# Designing a minibinder for an SCP domain from Pteriomorphia

This site on an SCP domain-containing protein from Pteriomorphia mixes nonpolar side chains with charges of both signs, spread over strand, loop and helix. The problem for a 67-residue helical binder is to cover the greasy surface without leaving polar groups buried and unpaired. All structures and binding outcomes here are computed predictions, with designs compared by a model's interface score.

Target sequence: MVRSHNALRQCHGCSDLSQAEDLSKDAQMWADIIAEKGFLQYSELSGRGENIIFLDTNGLDPTGAEVTKMWYGQQKFHDFNNPRWRKDTMNFSQVVWRSTSEIGVGVAKIKGRDKMVVVAQYRPAGNGNMPGEFRKNVPPPHQ

Starting binder: MSVSKRLSKAKTKALKEMRKGNKENAERLVKEIIDIIKYGKDPDPDIEEIQIAYQYVILVLVELKDQ

The predicted pose of the binder on its target:
């Protein structure tokens, strides 16, 4: 997952993320909580960005790279000429958020279901919506 | 077969074909998923299954564009 984030971040001229053990522990704890609840809920930890996705576990689990592409694919809805926070692009913008430097990942299976949840936490948090933040932190991809 | 079961089946096949590099088959399965979502006849479809199926559509379309 970290390598696939960094490949996409490099396409946007952004520095690599490093994996942080404390973020991975917190992401894993939250993934376990969501697996018990059975529905999506953000942890709302202060200063943390967060991407969450539910996946099938039907014997053919998506890879970390495939999960990253699912989040990144929201780019199709992003307007680089008028960049701003959008609910339907917030996974993409966190993946490429320029000022974010660290990531942690947790995965849990939903008991009694053929589903799993993937939680990624990021530091510093992306998706800040102060004027100029999106333009600075979500650059268009290099061609 | 229910909309949920049809979606679950189609998205798994789409992932398999995408991984094999079978672009035409993967694209056909994505169109099938979209048709099931639009024209499925369940009066109360499982919203979660539709959202998951749409995520697989996004993945396959991203992979096909890289070709």

Each step makes substitutions in the parent, the best binder so far, and they carry forward only if the variant is superior.

## Helix 3 and its neighbours along the target's helix and strand

Step 1 combines p.Arg19Ala, p.Tyr54Trp, p.Leu59Gln and p.Asp66Glu. Binder Arg19 touches target Leu60, hydrogen-bonds to the Asp61 backbone and pairs with Glu66. Binder Leu59 rests on target Glu66, Lys69 and Met70, while binder Tyr54 and Asp66 graze target Phe77 and Lys69, respectively. The variant is inferior by the score and cannot be placed reliably. Losing the arginine or making position 59 polar could each be responsible.

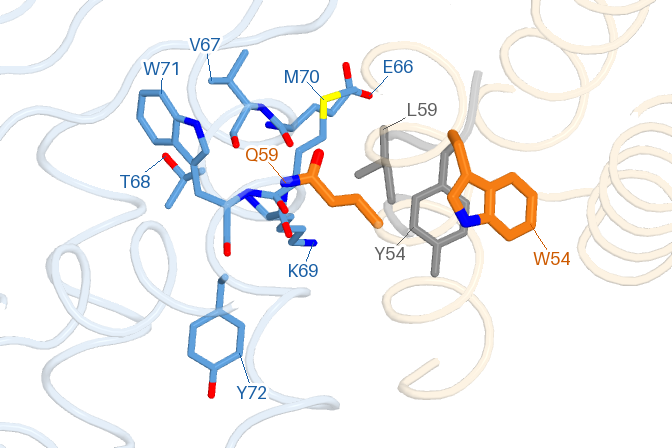
Substitutions p.Leu59Gln and p.Tyr54Trp overlaid on the parent's pose near target Glu66, Lys69 and Met70, with old side chains gray, new ones orange and target residues blue. The close-ups each come from a single predicted structure, whose polar contacts are dashed; the text counts only contacts that most of the models share.

Step 2 joins p.Arg19Ala with p.Tyr54Ile, p.Leu59Phe and p.Val62Ile, the last replacing a valine that leans on target Lys69. By the score, this is also inferior, with no dependable pose. Keeping position 59 nonpolar does not rescue this combination, perhaps because the ring is too bulky or because the arginine is still missing.

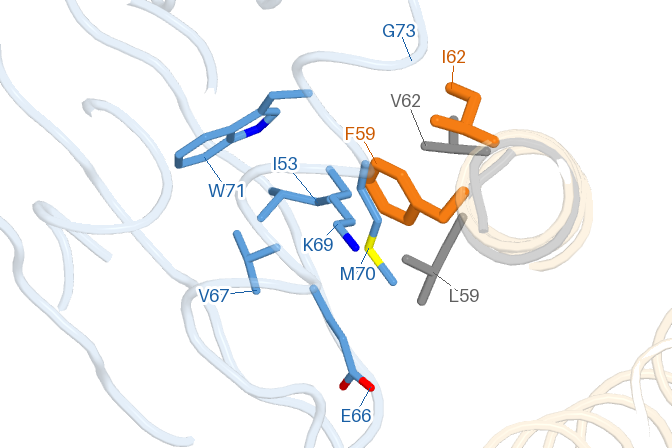
Substitutions p.Leu59Phe and p.Val62Ile overlaid on the parent's pose near target Lys69, Met70 and Gly73.

Step 3 pairs p.Glu49Arg with p.Leu59Ile. Binder Glu49 forms a salt bridge with target Lys115 but also lies near the like-charged Asp56. The pair proves inferior, and its placement is uncertain. Repulsion from the lysine or a poor fit of the beta-branched isoleucine may explain this.

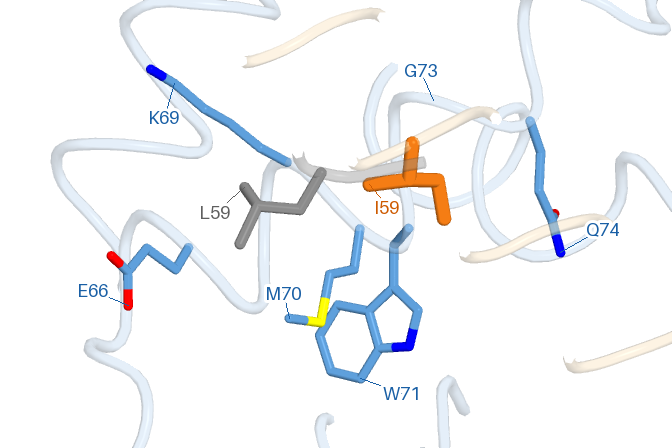
Substitution p.Leu59Ile beside target Glu66, Lys69 and Met70.

Step 4 makes p.Gln55Asn and p.Tyr56Leu. The glutamine lies against target Ile53, and the tyrosine against target Pro62 and Met70. The result is level with the parent, which stays. Binder Leu56 only brushes target Met70, but binder Asn55 and Ile58 now reach it, while some helix 1 packing disappears. Gains and losses plausibly cancel.

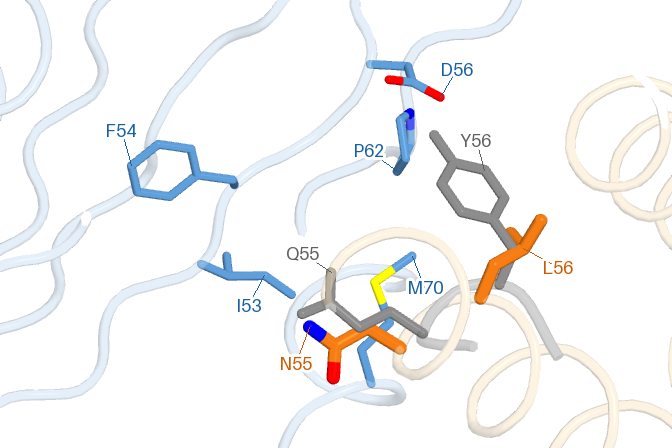
Substitutions p.Gln55Asn and p.Tyr56Leu with target Ile53, Pro62 and Met70.

Step 5 tests p.Tyr54Ile alone, removing the ring that skims target Phe77. The score is essentially unchanged, and the substitution is not kept. The isoleucine finds no lasting partner, suggesting that this position is peripheral and that the loss in step 2 comes from the other substitutions.

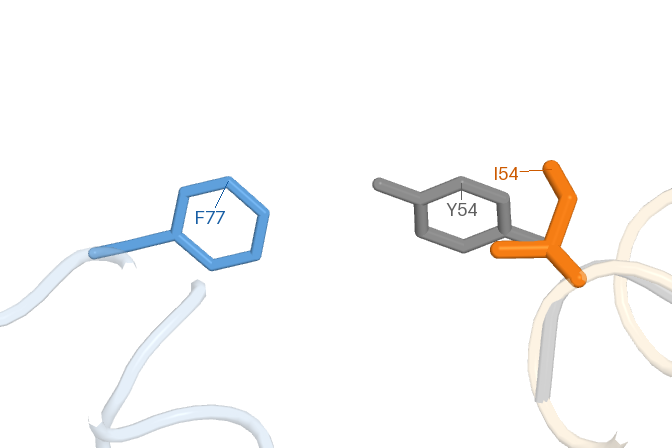
Substitution p.Tyr54Ile near target Phe77.

## The target's strand and adjoining loop

Step 6 brings together p.Lys5Glu, p.Lys11Gly, p.Ala53Phe and p.Gln55Met. Binder Lys11 forms a salt bridge with target Asp56, and binder Gln55 touches target Ile53; the other two have no stable contacts. The variant scores as inferior and has no convincing pose. Glycine may destabilize helix 1, though its effect is not isolated.

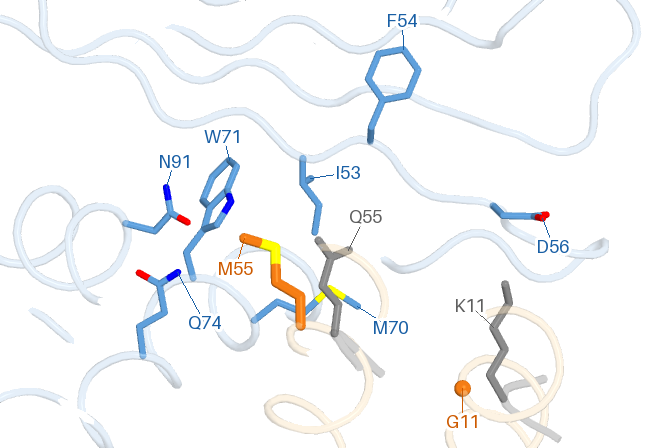
Substitutions p.Gln55Met and p.Lys11Gly with target Ile53, Asp56 and Met70.

Step 7 applies p.Met18Asn and p.Glu48Gln. The methionine touches target Glu66, and the glutamate pairs with target Arg113 and Lys115. The variant is neither superior nor inferior, so the parent stands. Binder Asn18 loses contact and Gln48 retains only glancing ones, while Ile58 picks up target Met70. The salt bridges at position 48 appear dispensable.

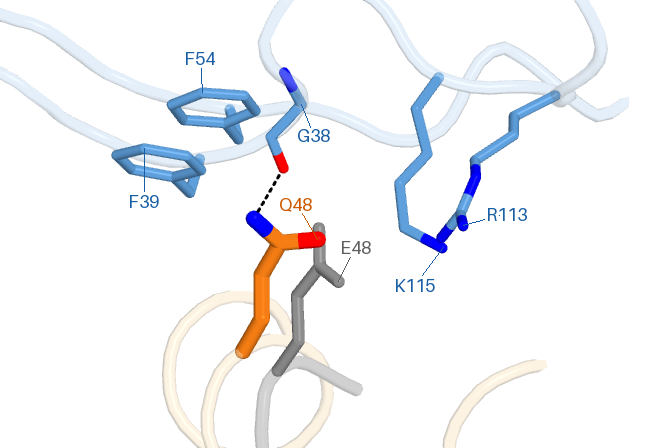
Substitution p.Glu48Gln among target Phe54, Arg113 and Lys115.

Step 8 combines p.Lys9Ile, p.Lys11Ser, p.Thr12Ser and p.Glu48Tyr. Binder Lys11 and Glu48 hold the salt bridges described above, Lys9 has no steady partner, and Thr12 grazes target Asn58 and Leu60. Superior by the score, the variant becomes the parent.

Binder Ser12 hydrogen-bonds to target Asn58 and the Thr57 backbone. Binder Tyr48 lies against target Leu40 and Phe54 and hydrogen-bonds to the latter's backbone. Binder Ile9 and Ser11 make little or no contact, but Leu15, Ile52 and Gln55 gain packing against target Pro62, Ile53 and Met70, respectively. This closer fit seems to outweigh the salt bridges lost at binder positions 11, 48 and 49, although no single substitution can take the credit.

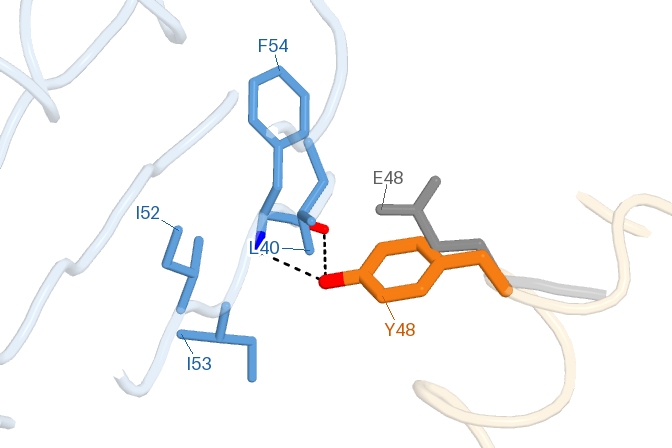
Substitution p.Glu48Tyr near target Leu40 and Phe54, with the old binder overlaid on the new pose.

Step 9 makes p.Ile52Leu and p.Tyr56Trp, at residues now resting on target Ile53 and Met70, respectively. The result is far inferior, with no trustworthy pose. Both replacements suit a nonpolar surface, so their shape or size is the likelier problem.

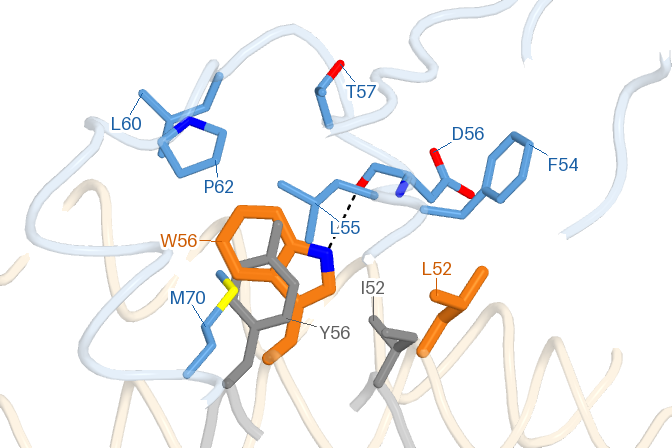
Substitutions p.Tyr56Trp and p.Ile52Leu with target Leu55, Pro62 and Met70.

## The first turns of helix 3

Step 10, p.Asp46Asn, neutralizes a residue with no persistent target contact. It is superior by the score and carries forward. The asparagine has no steady partner either, and a hydrogen bond from binder Ser8 to target Asn58 is lost. The contacts do not explain the gain.

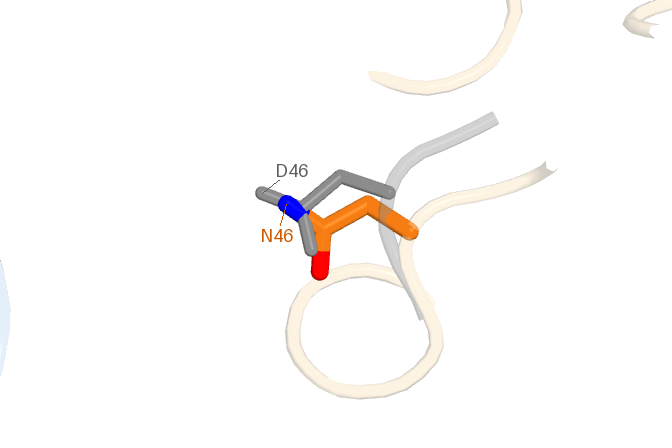
Substitution p.Asp46Asn, with no target residue near enough to draw.

Step 11, p.Gln51Glu, adds a charge at another position without a steady contact. The score marks it as inferior. The glutamate just reaches target Lys87, and binder Ser8 regains its bond to target Asn58. Neither accounts for the loss, though the cost of partly shielding a charge from water might.

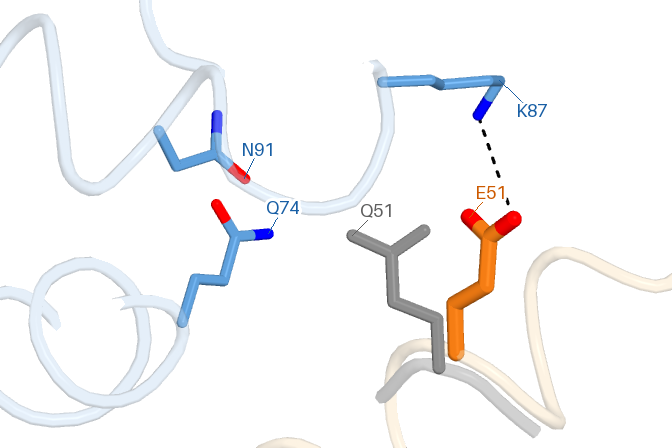
Substitution p.Gln51Glu near target Gln74, Lys87 and Asn91.

## Helix 1 against the target's loop

Step 12 combines p.Ser12Lys, p.Leu15Lys, p.Lys16Glu and p.Tyr54Glu. The serine bonds to target Thr57 and Asn58, the leucine covers target Leu60 and Pro62, the lysine also touches Leu60, and the tyrosine has no stable contact. This set is far inferior, and no reliable complex emerges. Placing long charged side chains on a snug, partly nonpolar patch is a likely cause.

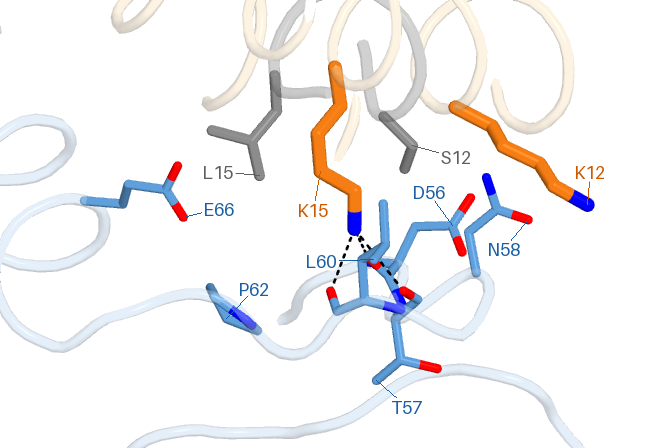
Substitutions p.Leu15Lys and p.Ser12Lys facing target Thr57, Asn58, Leu60 and Pro62.

Step 13 pairs p.Ser8Ala with p.Val60Ile. Binder Ser8 still has a backbone hydrogen bond with target Asn58, while binder Val60 has no lasting target contact. The variant is inferior by a wide margin and lacks a credible pose. Alanine could keep a backbone bond, so the contacts offer no clear reason; the larger isoleucine might disturb the binder's own packing.

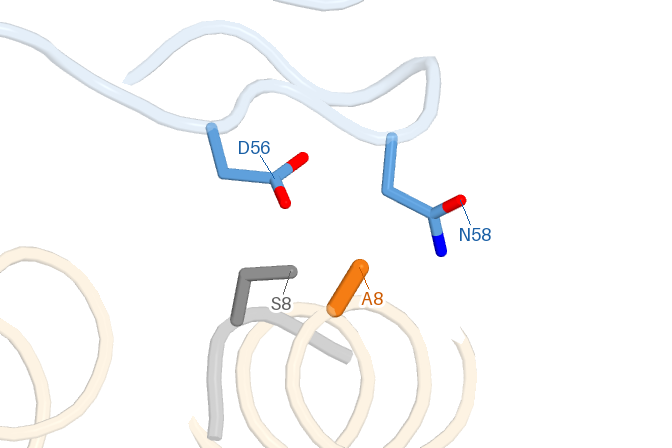
Substitution p.Ser8Ala beside target Asp56 and Asn58.

## Around the target's helix

Step 14, p.Glu63Asp, shortens a side chain that forms a salt bridge with target Lys69. By the score it is far inferior. The bridge survives, but binder Tyr48 loses its bond to the target Phe54 backbone, binder Ile52 moves from target Ile53 to Phe54, and binder Ile58 leaves target Lys76. Holding the bridge with a shorter arm may pull the binder out of register, despite some new packing elsewhere.

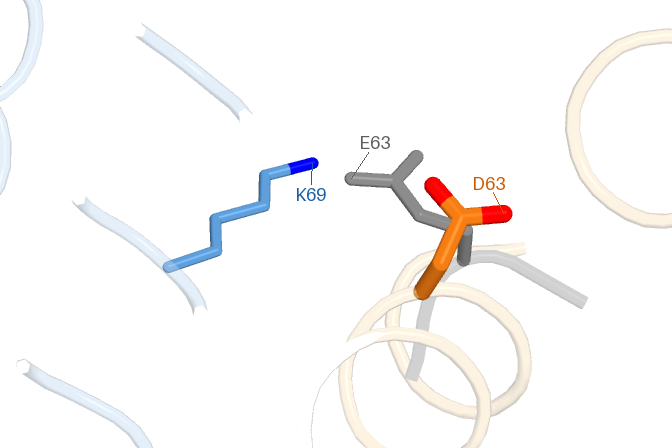
Substitution p.Glu63Asp opposite target Lys69.

Step 15 makes p.Lys16Ile, p.Ile52Met, p.Tyr54Trp and p.Leu59Val. The lysine touches target Leu60, the isoleucine target Ile53, and the leucine target Glu66, Lys69 and Met70; the tyrosine has no steady partner. The outcome is far inferior, with the placement unresolved. Valine may be too short for position 59, but the other substitutions could contribute.

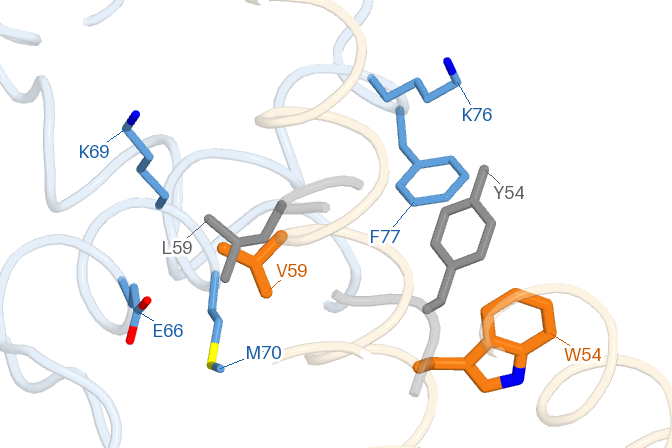
Substitutions p.Leu59Val and p.Tyr54Trp with target Lys69, Met70 and Phe77.

Step 16 pairs p.Pro45Glu with p.Ile58His. The proline makes no stable target contact, and the isoleucine lies over target Gly73 and Lys76. The pair is superior by the score and enters the parent. Binder His58 stays on target Gly73, and binder Glu45 has no steady partner. Binder Gln55 gains a hydrogen bond to target Asn91, while binder Tyr48 loses its packing against target Phe54. The new bond may help, but which substitution brings it about is unknown.

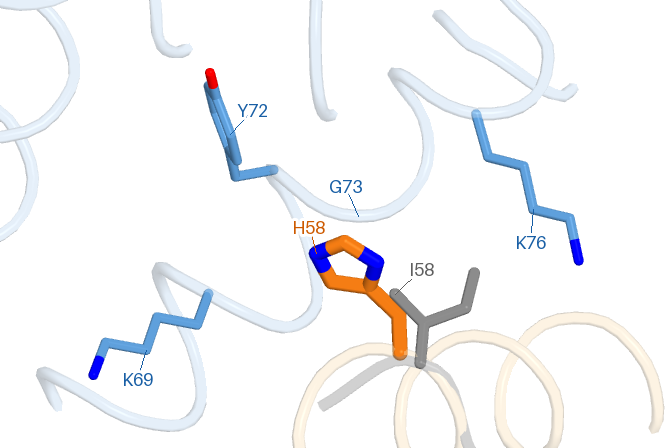
Substitution p.Ile58His near target Gly73 and Lys76.

Step 17, p.Arg19Lys, replaces the arginine that engages target Leu60, the Asp61 backbone and Glu66. The variant is far inferior and cannot be positioned with confidence. Charge alone therefore seems insufficient: lysine probably cannot reach both backbone and carboxylate as the forked guanidinium group does.

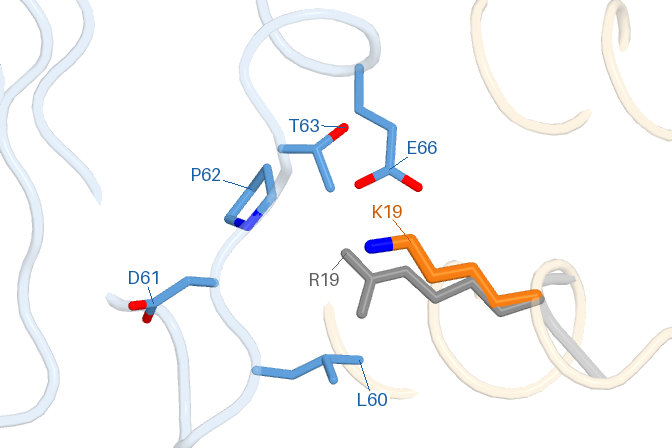
Substitution p.Arg19Lys overlaid on the parent's pose near target Leu60, Asp61 and Glu66.

## The whole interface

The best design is that of step 16, far superior to the start in predicted binding and with a confidently modelled interface. It carries p.Lys9Ile, p.Lys11Ser, p.Thr12Ser, p.Pro45Glu, p.Asp46Asn, p.Glu48Tyr and p.Ile58His.

Final binder: MSVSKRLSIASSKALKEMRKGNKENAERLVKEIIDIIKYGKDPDENIYEIQIAYQYVHLVLVELKDQ

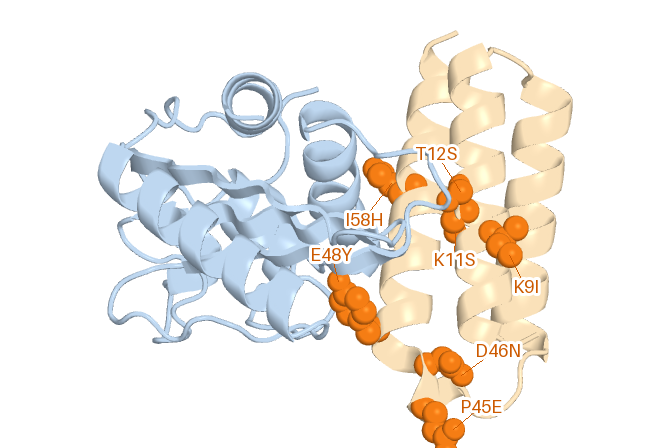
The final complex, with the target pale blue, the binder pale orange and side chains that differ from the start as orange spheres.

On helix 1, the predictions favor arginine at 19 to span target Asp61 and Glu66. With less direct evidence, they favor a small hydrogen-bonding residue at 12 for target Thr57 and Asn58, and nonpolar cover for target Leu60 and Pro62, supplied by binder Leu15 with help from the stem of Lys16.

On helix 3, they favor the full reach of glutamate at 63 for target Lys69, and neutral amides over acids at 46 and 51. The preferred arrangement also has tyrosine at 48 for target Leu40 and the Phe54 backbone, isoleucine at 52 for target Ile53 and Leu55, histidine at 58 over target Gly73, and binder Gln55, Tyr56 and Leu59 around target Met70. These positions are tested only in combinations, and every variant replacing Leu59 is inferior.

The predictions argue against crowding the target's loop with new charges, and against assuming that a conservative swap is safe at an engaged position. Binder position 54 tolerates isoleucine, and the starting salt bridges to target Asp56, Arg113 and Lys115 can be traded for packing and backbone hydrogen bonds.